# Side-chain preferences of a nanobody designed against a YCII-related protein

The target is a YCII-related domain-containing protein from Pseudomonadota, and the sequence studied here may represent a single domain of it. The binder is a nanobody (VHH) of 122 residues.

Target sequence: MPWMVETYDKFDCAELRNRIRPAHLDYLEAHKGILLACGAKIDDEGKTASGGLYLLDLETREDAQSFIEQDPFYQEGLFARVFVTRWRKAYLNGFNTLNED

Starting nanobody sequence: QVQLAESGGGLVQAGGSLRLSCAASGRPLSSYDMGWFRQAPGKERDFVAGIGSADGILYYADSVKGRFTITRDNYKNTLYLQMDSLKPEDTAVYYCKGLRNDIWTGDIETVWGQGTLVTVSS

Folding the sequences together gives this model.
Amino acid sequence: MPWMVETYDKFDCAELRNRIRPAHLDYLEAHKGILLACGAKIDDEGKTASGGLYLLDLETREDAQSFIEQDPFYQEGLFARVFVTRWRKAYLNGFNTLNED
Amino acid sequence: QVQLAESGGGLVQAGGSLRLSCAASGRPLSSYDMGWFRQAPGKERDFVAGIGSADGILYYADSVKGRFTITRDNYKNTLYLQMDSLKPEDTAVYYCKGLRNDIWTGDIETVWGQGTLVTVSS
Repeated sequence: MPWMVETYDKFDCAELRNRIRPAHLDYLEAHKGILLACGAKIDDEGKTASGGLYLLDLETREDAQSFIEQDPFYQEGLFARVFVTRWRKAYLNGFNTLNED
Repeated sequence: QVQLAESGGGLVQAGGSLRLSCAASGRPLSSYDMGWFRQAPGKERDFVAGIGSADGILYYADSVKGRFTITRDNYKNTLYLQMDSLKPEDTAVYYCKGLRNDIWTGDIETVWGQGTLVTVSS
């Protein structure tokens, strides 16, 4: 049962984000088997990030919360806010997934 | 590269109001995380308020929350700070800041205005 995690960076933390980003990317790669989707929220020029969006194939809210708390971005204090919300797949990669449970 | 110019500072009585402006030129200010910082004499610059470029989320220092309002006008390419219920401890030079971070290259562009003085008398 999927979970959506939405994060918001603290203001004026671009240097911190850049410093931790390699570790963050390693963390994502190590967990790619549960990532239905993941990406940064960025401005219209495709440059400055304000946070992230994660769609996680995990069983419980607690599992999703634990996942984001282990992200190096979270561990290093980048996020001002984190929201974890139960999410139902309707379409994923262009495929109708409404009947997969 | 963006260029920033603040205006609207001055002398005001405690309890009064001022509105600061930060005019941007060269690039749309919507391409930058935009913020106000202030520096009292002999002190370091402190964050006051900000607005994120990607999602427009507003940020306020605890000391100004509920009294100050940050806004931007993309047509005039101008950032504003409405300061209400001013206190003597709000006395400072106020600076406008733009920050643009290229998440692909890691390049950071930081631009400051020259500042505008706000004096709040008791």

Residues are numbered sequentially along each chain, without an antibody numbering scheme. The site comprises two target loops and the neighbouring helix and strands. One loop presents K10, F11 and D12 and leads into a helix bearing A14, R17 and N18. The other presents D43, E45, K47 and T48, between the strand residues I42 and S50. In the starting design, CDR1 and CDR2 of the nanobody reach both loops, while CDR3 also lies against the helix.

All structures and changes in binding described here are computational predictions, not laboratory measurements. Each mutant is made from, and compared with, the working design, meaning the best design obtained up to that point.

## D102Y

D102 in CDR3 rests against target K47 and forms a salt bridge with it; the mutation substitutes a bulky, neutral tyrosine. In the D102Y variant, the interaction with the target is predicted to weaken. The mutant cannot be placed reliably on the target, so its contacts offer no explanation, although removing the acidic partner of K47 may contribute. The starting sequence remains the working design.

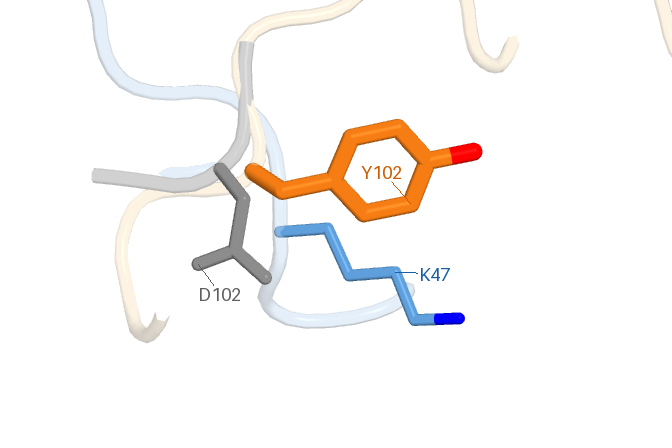
D102Y beside target K47, with the old side chain in gray, the new one in orange and target residues in blue. Throughout, dashed lines are the polar contacts of just the one model drawn; the description keeps to bonds found in a majority of the models.

## Y59D

Y59 in CDR2, here replaced by aspartate, hydrogen-bonds to the backbone of target D9 and lies against target F11. Relative to the working design, Y59D is computed to bind worse. The aspartate only grazes target F11 and A80, while binder A54 and D55 lose their contacts with target D43 and S50, respectively. A short acid probably cannot supply the reach or aromatic surface of tyrosine, and Y59 is retained.

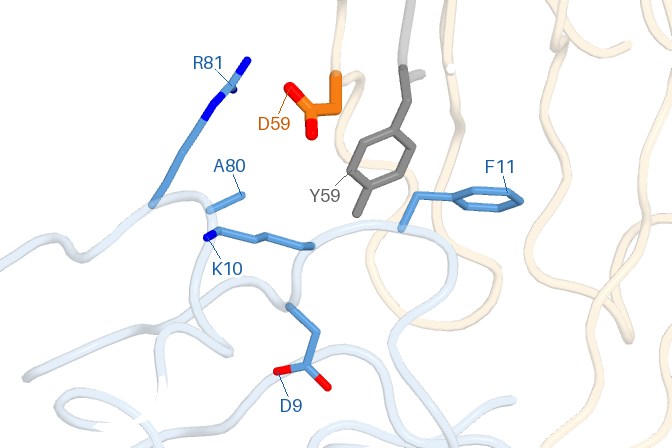
Y59D with target D9, K10, F11, A80 and R81.

## G52R

G52 in CDR2 makes only glancing contact with target F11, and the mutation gives it a long, basic side chain. In the presence of G52R, predicted binding appears enhanced. The arginine hydrogen-bonds to the backbone of target D9 and K10 and lies against F11 and S50, although binder W104 loses its bond to the backbone of target G46. Arginine probably fills unused space while donating hydrogen bonds to exposed carbonyls. G52R enters the working design.

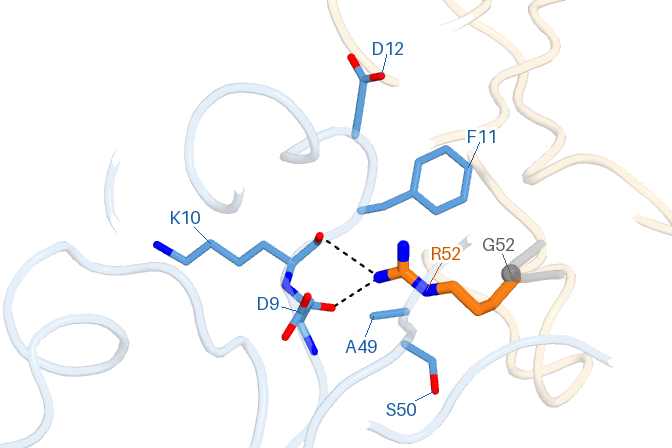
G52R among target D9, K10, F11, D12, A49 and S50.

## N101E

N101 in CDR3 touches target A14, hydrogen-bonds to N18 and engages T48 through its own backbone. In the N101E variant, the modelled interaction is weakened. Glutamate forms a salt bridge with target R17, but the N18 bond and the backbone-to-backbone bond with T48 disappear. Binder R52 also ends up near the like charge of R17, and CDR2 loses hydrogen bonds to target D43 and S50. These costs seem to outweigh the new ion pair, and the mutation is discarded.

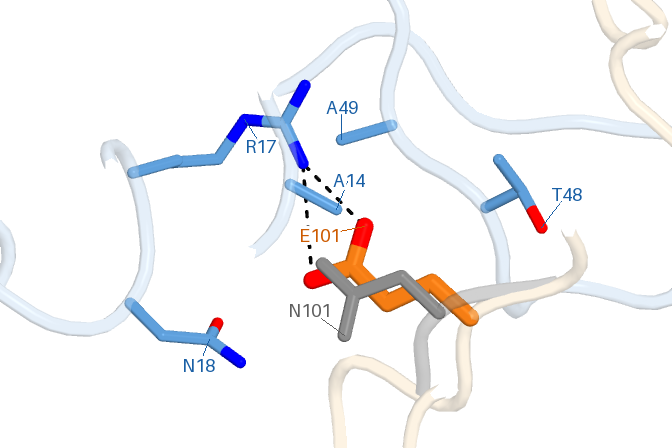
N101E with target A14, R17, N18, T48 and A49.

## Y59R

This mutant places arginine at CDR2 position 59, where tyrosine contacts target F11 and the D9 backbone. Compared with the working design, Y59R is predicted to be far worse. The arginine scarcely reaches F11 and makes no bond to D9. Binder R52 also trades its bond to the D9 backbone for one to that of target A49. Since both an acid and a base fare poorly, the position seems to depend on the ring and hydroxyl of tyrosine, which stays.

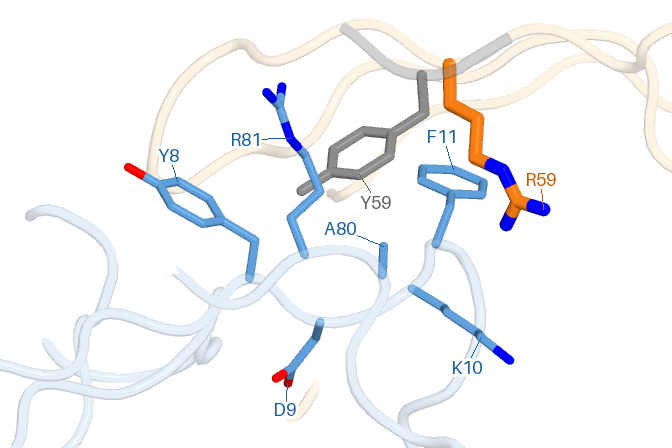
Y59R with target Y8, D9, K10, F11, A80 and R81.

## D102S

Serine now replaces D102, the CDR3 residue that pairs with target K47. In the presence of D102S, modelled binding appears diminished. Serine hardly meets K47, which now lies near the positive charge of binder R100, and CDR2 loses contacts with target F11, I42 and D43. The aspartate may provide both a suitable fit and a local counter-charge, and it is kept.

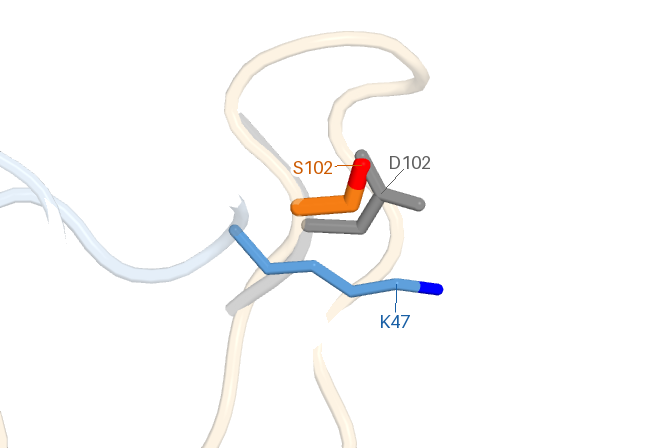
D102S next to target K47.

## A54K

A54 in CDR2 sits against target I42 and D43, and the mutation extends it to lysine. In the A54K variant, the computed interaction is weakened. Lysine keeps the I42 contact but loses D43, forming no salt bridge despite their opposite charges. Binder I57 gains contact with target R81, while other binder contacts with target E45, D12 and F11 are lost. The longer side chain plausibly shifts the nanobody on its site, and alanine remains.

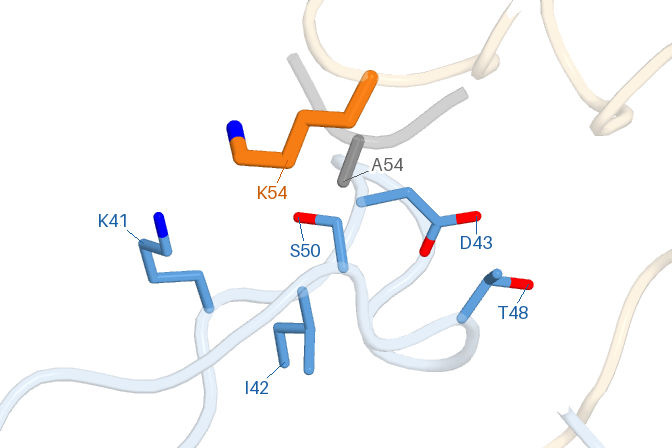
A54K with target K41, I42, D43, T48 and S50.

## G35R

G35 in CDR1, which just brushes target F11, is changed to arginine. Against the working design, G35R is predicted to bind far worse. No dependable arrangement of the complex emerges, so the cause is uncertain. One possibility is that this glycine, unlike the one originally at position 52, has no room for a large side chain. The mutation is dropped.

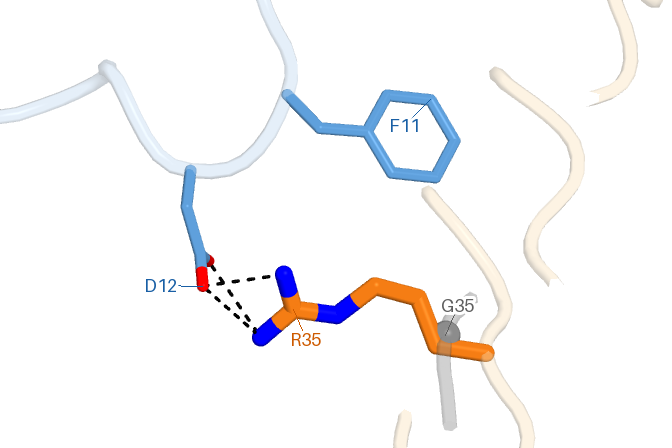
G35R near target F11 and D12.

## I103F

I103 in CDR3 contacts target A49 in the working design and is here enlarged to phenylalanine. With I103F present, predicted binding appears diminished. The ring reaches target A40, I42, K47 and A49, and the residue's backbone bonds to that of K47. However, binder S53, A54 and D55 lose contacts with target D43, I42 and S50, respectively. The ring probably gains its packing at the expense of CDR2, and isoleucine is retained.

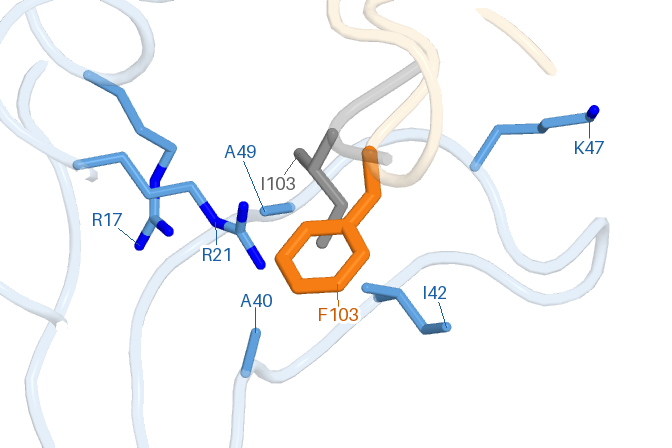
I103F among target R17, R21, A40, I42, K47 and A49.

## R100S

R100 in CDR3 forms a salt bridge with target E45, and the mutation shortens it to a neutral serine. In the R100S variant, the predicted interaction is strengthened. Serine only skims target K47 and T48. Its E45 pairing is gone, as is the salt bridge from binder D102 to K47, while binder A54 gains contact with target S50. The contacts do not readily explain the gain, though a small neutral residue may sit more easily beside a loop of mixed charge. The working design becomes G52R+R100S.

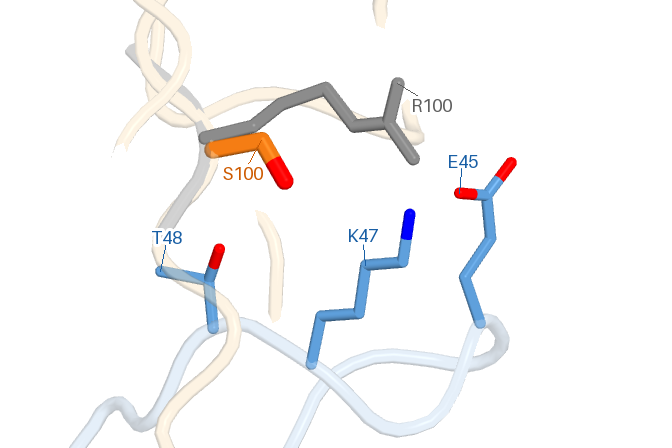
R100S with target E45, K47 and T48.

## R27K

R27 in CDR1 also pairs with target E45, and lysine conserves its charge. Relative to the working design, R27K is computed to be about equivalent. The lysine makes no persistent contact with the target, which suggests that this salt bridge contributes little, as is common for solvent-exposed ion pairs. The working design keeps R27.

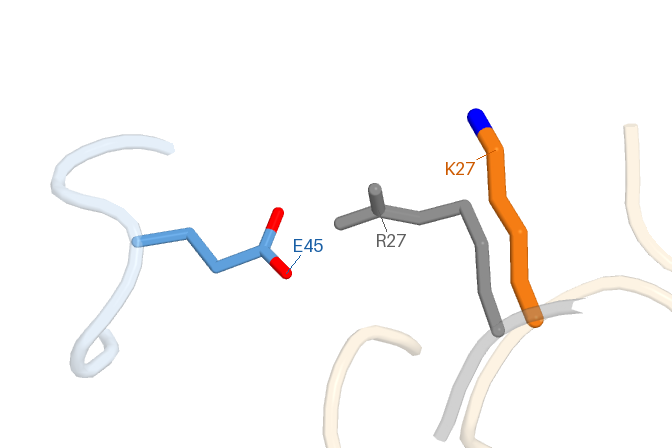
R27K and target E45.

## S100E

S100 in CDR3, in light contact with target K47 and T48, is changed to glutamate. In the presence of S100E, computed binding appears diminished. Glutamate forms a salt bridge with K47 but also approaches the like charge of target E45, and binder A54 loses its contact with target S50. With E45 and K47 so close together, a long side chain of either charge probably meets repulsion along with attraction. Serine stays.

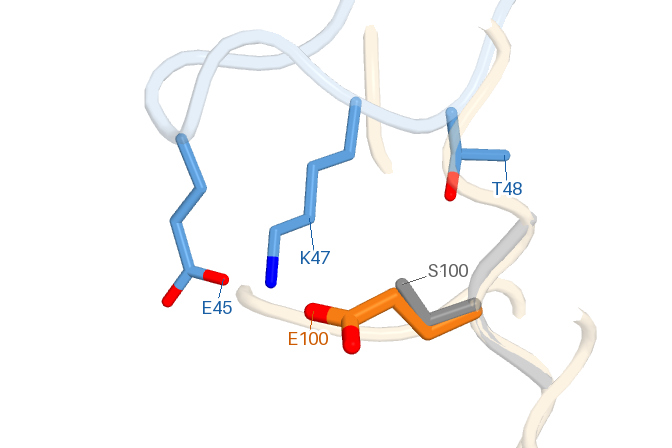
S100E with target E45, K47 and T48.

## D102E

D102 in CDR3 still lies against target K47, and glutamate lengthens it by one methylene group. In the D102E variant, the interaction is predicted to weaken. Glutamate makes only marginal contact with target G46 and K47, and the backbone-to-backbone bond between binder N101 and target T48 is lost. As tyrosine, serine and glutamate all fall short, the exact fit of aspartate seems to matter beyond its charge. D102 is kept.

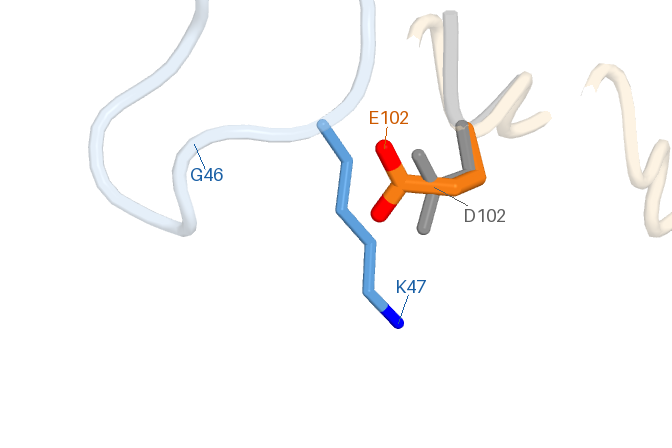
D102E beside target G46 and K47.

## L99F

L99 in CDR3 rests on A14 of the target helix and is replaced by phenylalanine. Compared with the working design, L99F is modelled as far worse. The ring contacts target F11 and D12 instead of A14, and binder A54 parts from target S50. Phenylalanine may thus give up a useful helix contact to crowd a loop already surrounded by binder residues. Leucine remains.

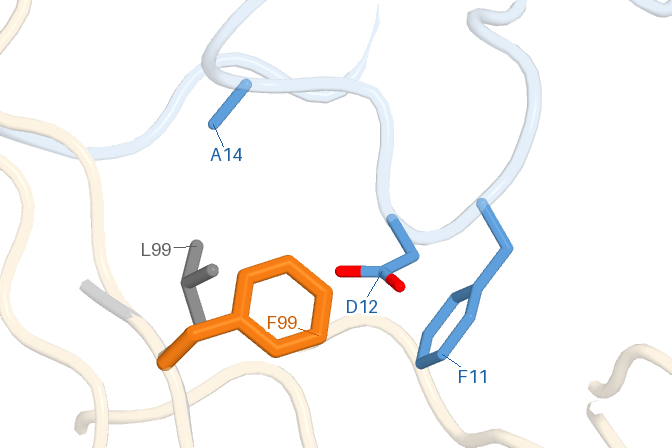
L99F with target F11, D12 and A14.

## N101M

Methionine replaces N101 in CDR3, whose partners are target A14, N18 and T48. With N101M present, predicted binding appears greatly diminished. Methionine preserves the A14 contact and the backbone bonds to T48 but makes no hydrogen bond to N18. Binder A54 and D55 also disengage from target S50, and D102 from target K47. Both replacements of N101 lose the N18 bond, pointing to the asparagine amide as the likely requirement. The mutation is discarded.

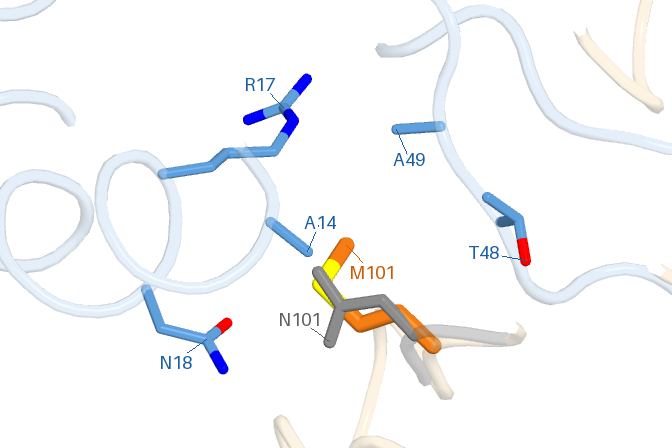
N101M with target A14, R17, N18, T48 and A49.

## D33N

D33 in CDR1 lies against target F11, and asparagine removes its charge with little change in shape. In the D33N variant, the predicted interaction is severely weakened. The modelled complex is too uncertain for its contacts to explain why. The carboxylate might help to position a basic binder residue such as R52, but this is conjecture. D33 is retained.

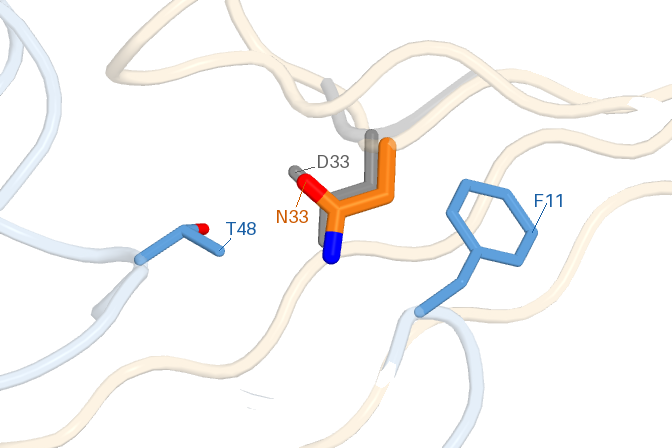
D33N near target F11 and T48.

## D55Q

D55 in CDR2 hydrogen-bonds to target S50 and is exchanged for the longer, neutral glutamine. Against the working design, D55Q is predicted to bind better. Glutamine keeps the S50 bond and also lies along target K41, hydrogen-bonding to it. Binder S53 and Y59 gain packing with target D43 and K10, respectively, although binder R27 comes near the like charge of target K47. The added reach probably lets the amide link K41 and S50, and D55Q is carried forward.

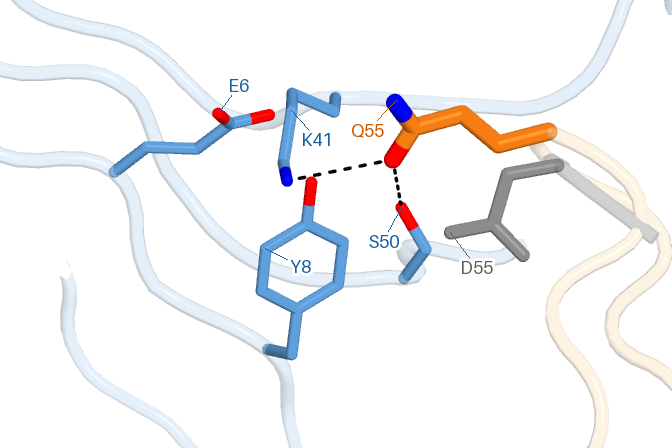
D55Q with target E6, Y8, K41 and S50.

## G52R+D55Q+R100S and the preferences of the site

The best design overall is G52R+D55Q+R100S. It is predicted to bind far better than the starting nanobody, and its interface is modelled with confidence.

Final nanobody sequence: QVQLAESGGGLVQAGGSLRLSCAASGRPLSSYDMGWFRQAPGKERDFVAGIRSAQGILYYADSVKGRFTITRDNYKNTLYLQMDSLKPEDTAVYYCKGLSNDIWTGDIETVWGQGTLVTVSS

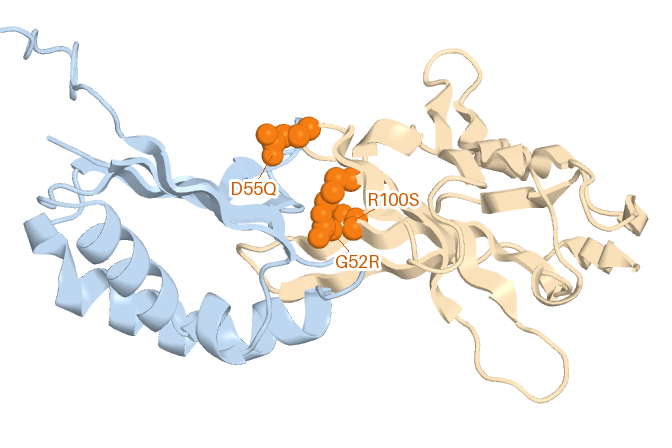
The final complex, with the target in pale blue, the binder in pale orange and the side chains of G52R+D55Q+R100S as orange spheres.

The predictions favor a binder that surrounds target F11 and hydrogen-bonds to the backbone just before it. On the nanobody, this means arginine at 52 and tyrosine at 59, with aspartate kept at 33 and glycine at 35. At the target helix, they favor binder L99 against A14 and the amide of binder N101 paired with N18, while the CDR3 backbone engages target K47 and T48.

Along the target stretch from K41 to S50, the preferred binder residues are a small alanine at 54, a long neutral amide at 55, a small uncharged serine at 100, a short acid at 102 and isoleucine at 103. Binder position 27 accepts arginine or lysine about equally.

The predictions disfavor aromatic rings at binder positions 99, 102 and 103, long basic side chains at 35 and 54, and charged residues at 59 and 100. A new salt bridge or broader packing is not sufficient in itself: the additions favored here supply hydrogen bonds while leaving the neighbouring CDR2 contacts in place.